The target was the flagellar protein FliT from Clostridium, or possibly a single domain of it: MIKEYLLKYKGLTEAIIVNIKNDLDAETLMQKRGEILVKLLEDTSFNKQEIKNTYIRLSLESLDKILKEEINNARERNKEAIKEMKLRKNANSAYVKNINSINIFNKKI

The starting design was a minibinder of 65 residues: SMREQLEELYRSFAKVDKYLMEFMRQLGILRKVIGEDVEGVLREADAIRIDGDRILEEVKRMIEN

The site lay mainly along the target's helices. The binder's first helix ran from target Met85 and Arg88, past Ile71 and Met30, to a hydrophobic patch around Leu37, Leu41 and Ile51. Its second helix faced the target's basic residues Lys68, Arg75, Lys79 and Lys86. All structures were computed rather than measured, as was every judgement that a mutation strengthened, weakened or maintained binding. Each trial altered the best design so far, termed the parent sequence, and was compared with it.

The first trial, L6I/F23L/D51S, left predicted binding unchanged. Binder Ile6 still rested on target Met85, and Leu23 kept the aromatic ring's contacts with target Leu67, Lys68 and Ile71, suggesting that other hydrophobic side chains could serve at both positions. Ser51 gave up the salt bridges to target Arg75 and Lys79 without an evident net cost. The starting design remained the parent sequence.

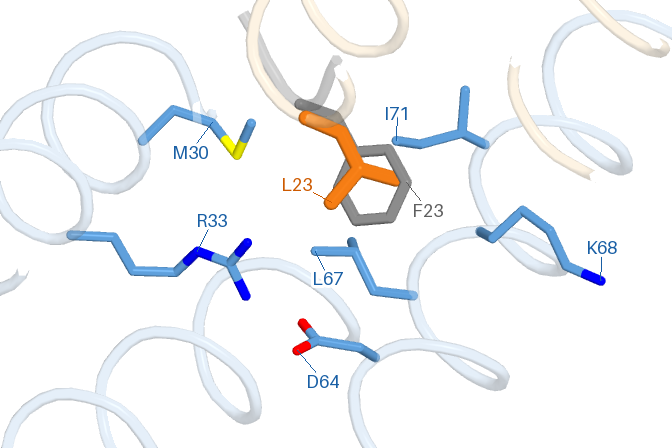
F23L near target Leu67, Lys68 and Ile71, with the old side chain in gray, the new one in orange and target residues in blue. Only one of the repeated predictions is pictured each time, with dashes for its possible hydrogen bonds; the text follows the consensus of the predictions, so the two can differ.

Q5E/K32E was predicted to improve binding. At binder position 5, a hydrogen bond to target Arg88 became a salt bridge, while packing on Met85 persisted. Glu32 lost the contact that lysine had made with target Leu41. The new charge pair was a plausible source of the gain, as was a more negative binder facing a basic surface, but neither mutation was tested alone. Both were carried forward.

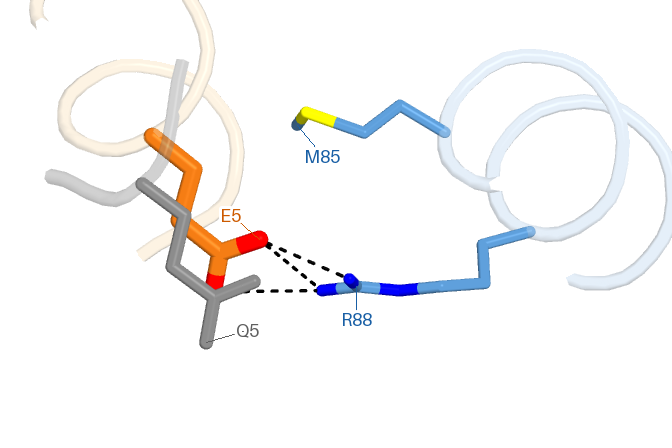
Q5E beside target Met85 and Arg88.

With L6G/S12N/M62P, the modelled interaction got weaker. Binder Gly6 scarcely reached target Met85, Pro62 lost methionine's packing on target Lys86, and the neighbouring salt bridge from binder Glu58 to Lys86 disappeared. Asn12 still hydrogen-bonded to target Asn78, now through backbone. Glycine and proline both destabilize helices, so the damage may have involved the binder's fold as well as its contacts. The variant was discarded.

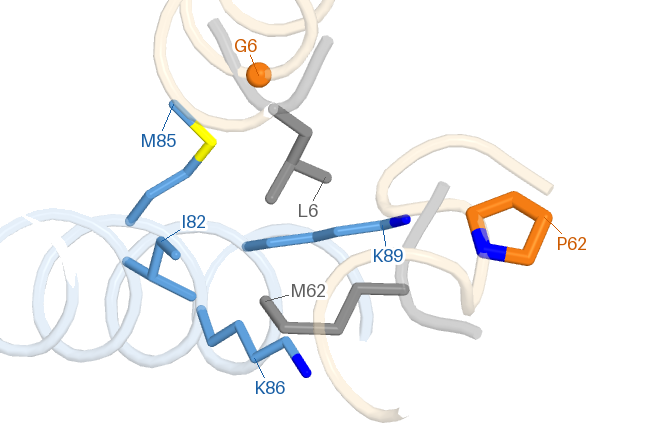
M62P and L6G with target Ile82, Met85, Lys86 and Lys89.

G40A made no appreciable difference to predicted binding and was not kept. Alanine generally suits a helix better than glycine, but neither residue at this position in the binder's second helix made steady contact with the target.

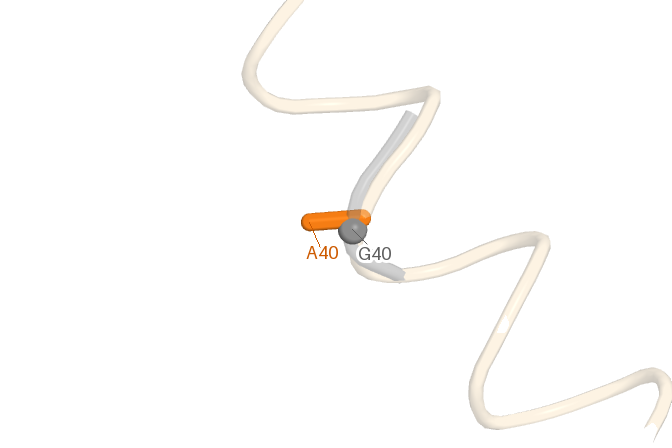
G40A, with no target residue close enough to be drawn.

K18R/L20F/G52R was predicted to impair binding and was rejected. Binder Arg18 preserved the salt bridge to target Glu27, Phe20 packed on target Ile71 as leucine had, and Arg52, like glycine, only grazed target Arg75. These contacts did not explain the decline. Added bulk, or positive charge near Arg75, may have shifted the fit, since binder Phe13 and Phe23 lost their respective contacts with target Lys79 and Asp64.

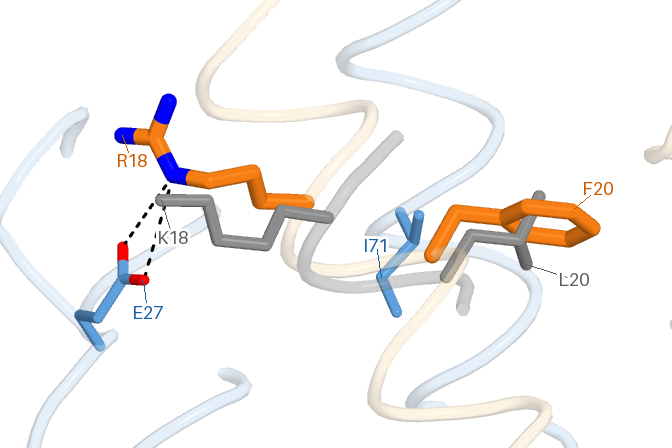
K18R and L20F with target Glu27 and Ile71.

Y19V/V41Q/G52R also weakened the modelled interaction and was dropped. Binder Tyr19 had packed on target Ile20, Ala26 and Glu27 and hydrogen-bonded to the backbone of Ala26. Valine touched Met30 and Ile71, but lost Ile20 and had no hydroxyl to make that bond. Binder Gln41 exchanged packing on target Lys68 for contact with Asp64 and a hydrogen bond to the Lys65 backbone, and the salt bridge from binder Lys18 to target Glu27 was lost. Losing the tyrosine offered one explanation, although G52R, shared with the preceding trial, was also suspect.

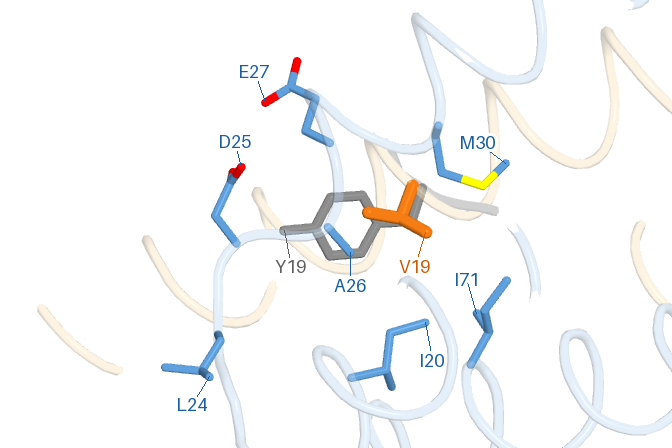
Y19V among target Ile20, Ala26, Glu27, Met30 and Ile71.

The single mutation D37F was predicted to impair binding. Asp37, in the loop between the binder's helices, had lain near the like-charged target Glu61, whereas phenylalanine packed on target Tyr55, Ile56 and Glu61. The contacts thus looked more favorable and could not account for the result. One possibility was that aspartate helped shape the loop, as it often does at the start of a helix. It was retained.

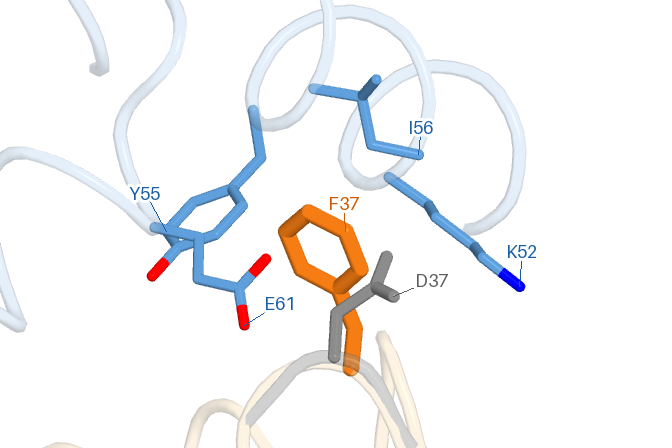
D37F near target Lys52, Tyr55, Ile56 and Glu61.

Predicted binding held steady with M2K/I29E/N65S. Binder Lys2 kept contact with target Met85 but not with Arg88 or Lys89, and Glu29 only brushed the target leucines 37 and 41, where isoleucine had packed on the latter. At the binder's C-terminus, Ser65 gained a hydrogen bond to target Lys89. The losses were either minor or offset, and the parent sequence stood.

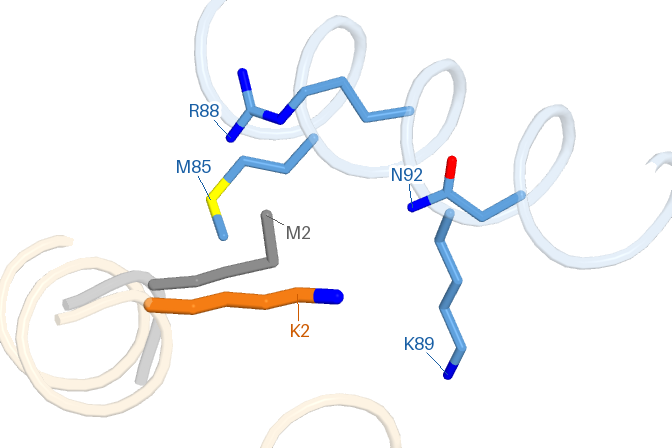
M2K near target Met85, Arg88, Lys89 and Asn92.

E7K left the modelled interaction much as it was and was not adopted. Binder position 7 had no steady target contact with either side chain, which probably explained its tolerance of a charge reversal.

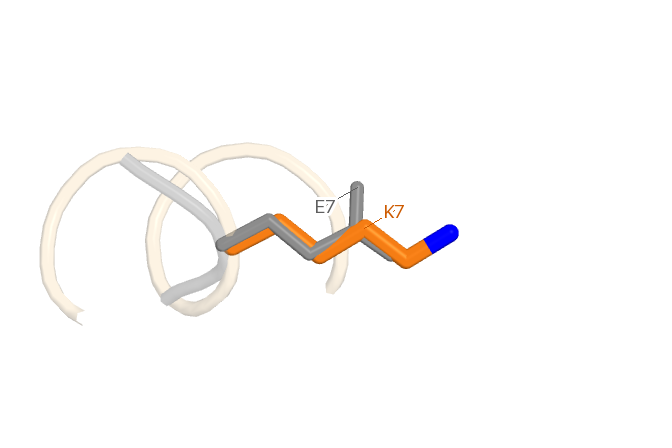
E7K, with no target residue in drawing range.

L9A/I55V likewise preserved predicted binding. Where binder Leu9 had packed on target Ala81 and Ile82, alanine touched Ile82 and Met85, and Val55 kept the contact with target Lys79. Smaller nonpolar side chains apparently sufficed here, but they offered no advantage and were not carried forward.

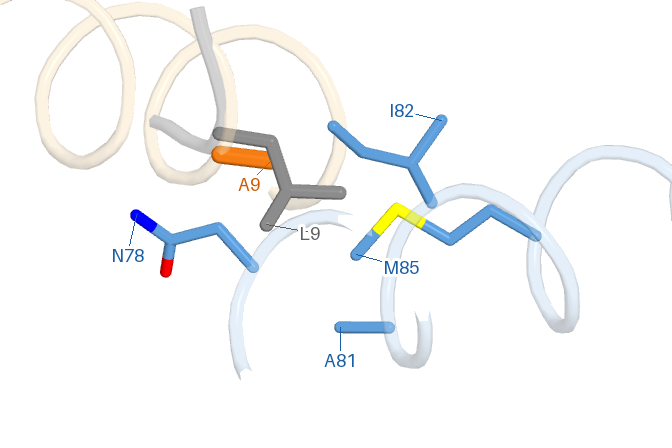
L9A with target Asn78, Ala81, Ile82 and Met85.

No gain or loss of binding was predicted for M2W. The tryptophan packed on target Met85 and Lys89 but lacked methionine's contact with Arg88. Together with the earlier lysine, this suggested that the binder's N-terminal end was permissive. Met2 stayed.

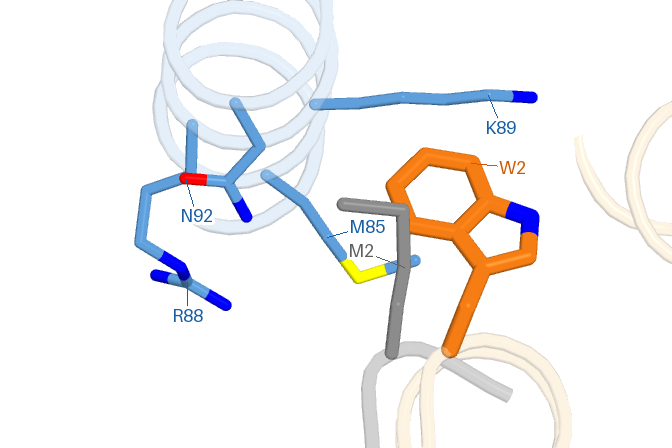
M2W near target Met85, Arg88, Lys89 and Asn92.

V33I/D51E was predicted to bind about as well as the parent sequence. Binder Ile33 kept valine's packing on target Leu41 and Ile51 and traded Lys48 for Leu40. Binder Glu51 retained the salt bridge to target Lys79 and no longer lay close to the like-charged Glu76, but lost its contacts with Arg75. These exchanges may have cancelled, and the pair was set aside.

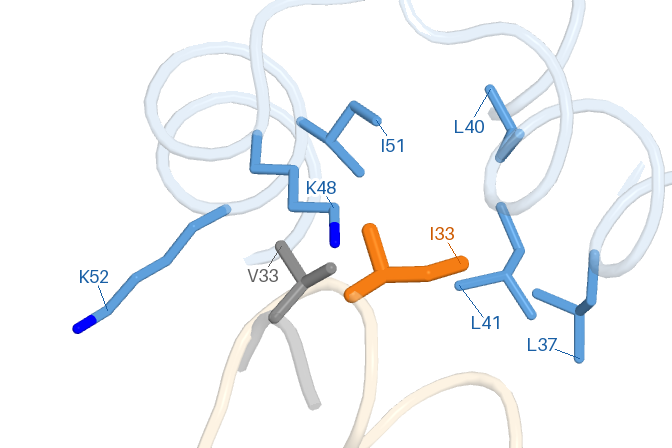
V33I among target Leu37, Leu40, Leu41, Lys48, Ile51 and Lys52.

Q26F/D37N/E58W made the modelled interaction far weaker and was rejected. Binder Gln26 had hydrogen-bonded to target Arg33 and the backbone of Met30. Phenylalanine could make neither bond, keeping only the packing on Gly34 and Leu37. Binder Trp58 replaced a salt bridge to target Lys86 with packing on Ile82 and Lys86, and Asn37 made only glancing contact with target Ile56 and Glu61. The loss of the glutamine's polar anchoring was a likely contributor, but its share could not be separated from the others.

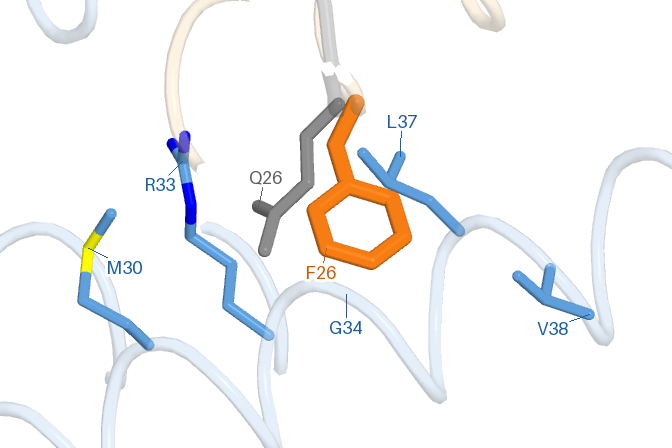
Q26F with target Met30, Arg33, Gly34, Leu37 and Val38.

L6V/E44V was predicted to impair binding, and the parent sequence was kept. Both new binder valines maintained the existing packing, at position 6 on target Met85 and at 44 on target Lys68, but the salt bridge to Lys68 was gone. That loss may have been responsible, as may valine's modest helix propensity.

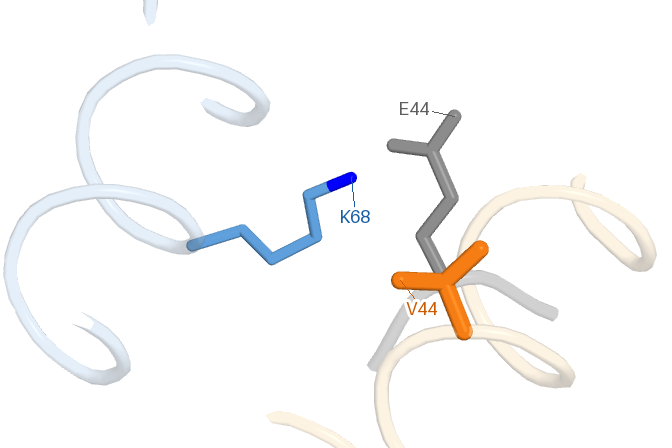
E44V beside target Lys68.

The modelled interaction got stronger with D17Q, which entered the parent sequence. Neither aspartate nor glutamine at binder position 17 contacted the target steadily, and the only new contact was between binder Met62 and target Lys89. The benefit was therefore presumably indirect, perhaps because glutamine is better suited than aspartate to the middle of a helix.

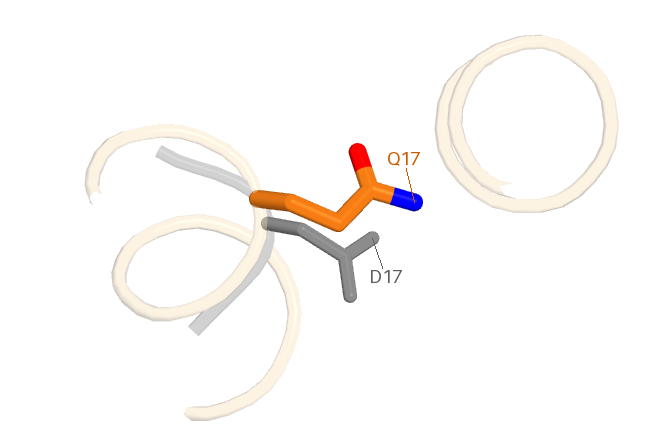
D17Q, with no target residue near enough to be shown.

D51E/E64K had no clear effect on predicted binding and was not retained. Binder Glu51 formed the same salt bridges to target Arg75 and Lys79 as aspartate, while coming near the like-charged target Glu76. Binder position 64 made no steady target contact before or after.

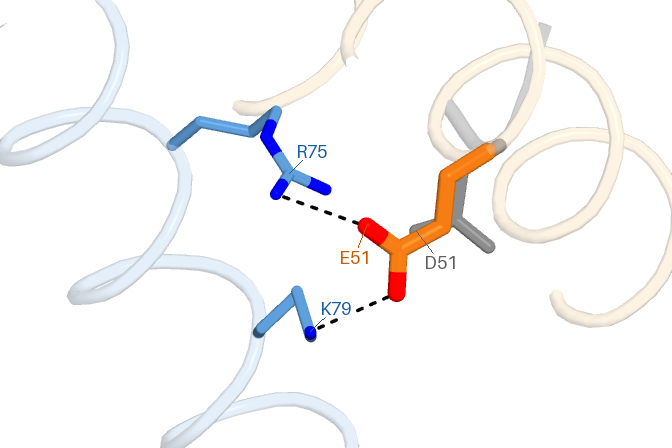
D51E with target Arg75 and Lys79.

Under R25L/I34L/E58Q, the modelled interaction was again essentially unchanged, as was the parent sequence. Binder Leu25 lost only a marginal contact with target Gly34, and Leu34 packed on target Lys52 and Tyr55 as isoleucine had. Binder Gln58 held target Lys86 through a hydrogen bond in place of the salt bridge, suggesting that a neutral polar partner could suffice.

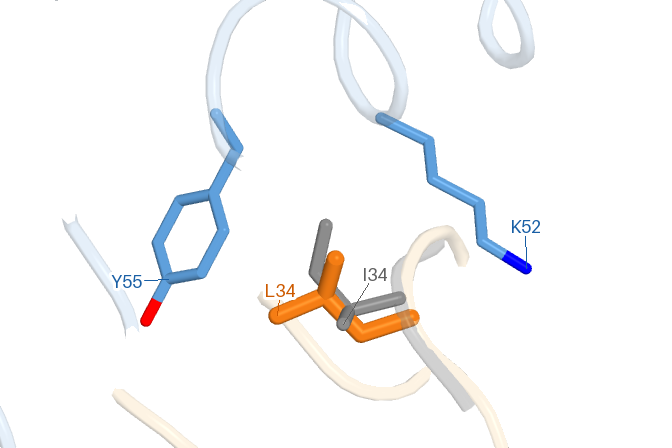
I34L against target Lys52 and Tyr55.

V33I/A47S/D51E was predicted to improve binding and became the parent sequence. Binder Ile33 lost target Lys48 but now packed on Leu37 and Leu40 as well as Leu41 and Ile51. Binder Glu51 bridged target Arg75 and Lys79, and Ser47, like alanine, had no steady target contact. Binder Gln17 also gained a hydrogen bond to target Arg75. Because V33I/D51E had earlier been neutral, the gain may have depended on A47S, on the Gln17 now present, or on their combination with the fuller hydrophobic packing.

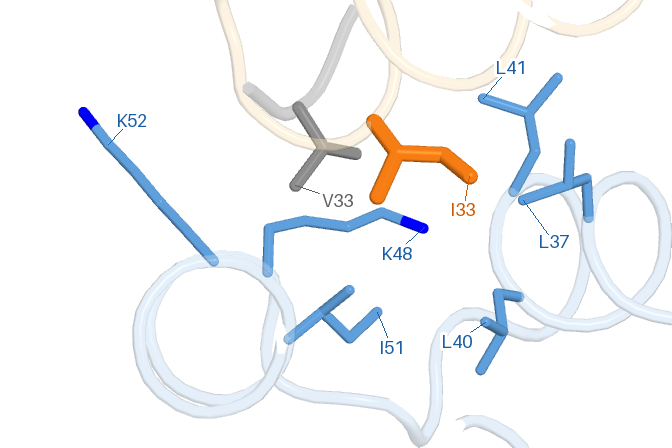
V33I in the presence of A47S/D51E, with target Leu37, Leu40, Leu41, Lys48, Ile51 and Lys52.

The best design overall carried Q5E/D17Q/K32E/V33I/A47S/D51E. It had a confidently modelled interface and was predicted to bind far better than the starting design. Its sequence was: SMREELEELYRSFAKVQKYLMEFMRQLGILREIIGEDVEGVLREADSIRIEGDRILEEVKRMIEN

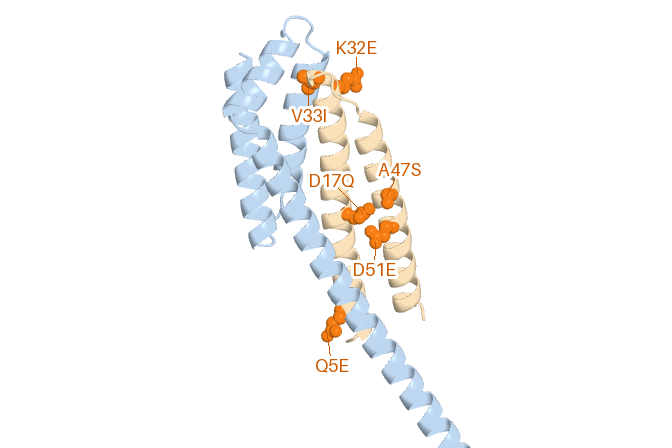
The final complex, with the target in pale blue, the binder in pale orange and side chains differing from the start as orange spheres.

The predictions favored a binder with a long hydrophobic face. Its Leu6 and Met62 covered target Met85, Phe13 lay between target Arg75 and Ile82, Leu20 and Phe23 met target Ile71, and Ile33 sat against target Leu37, Leu40, Leu41 and Ile51. They also favored polar anchors within that face, namely the hydroxyl of binder Tyr19 at the target Ala26 backbone and the amide of Gln26 at target Met30 and Arg33, although both were replaced only alongside other mutations.

Around this face, the best design paired acidic side chains at binder positions 5, 44, 51 and 58 with target Arg88, Lys68, Arg75/Lys79 and Lys86, respectively, and binder Lys18 with target Glu27. Charge appeared dispensable at 51 and 58. Glutamine was preferred to aspartate at binder position 17, while positions 2, 7, 40 and 64 tolerated substitution. The predictions argued against phenylalanine at loop position 37 and, less directly, against glycine or proline at helical contact positions, arginine at 52, and nonpolar replacements for the binder's hydrogen-bonding or salt-bridging residues at 19, 26, 44 and 58.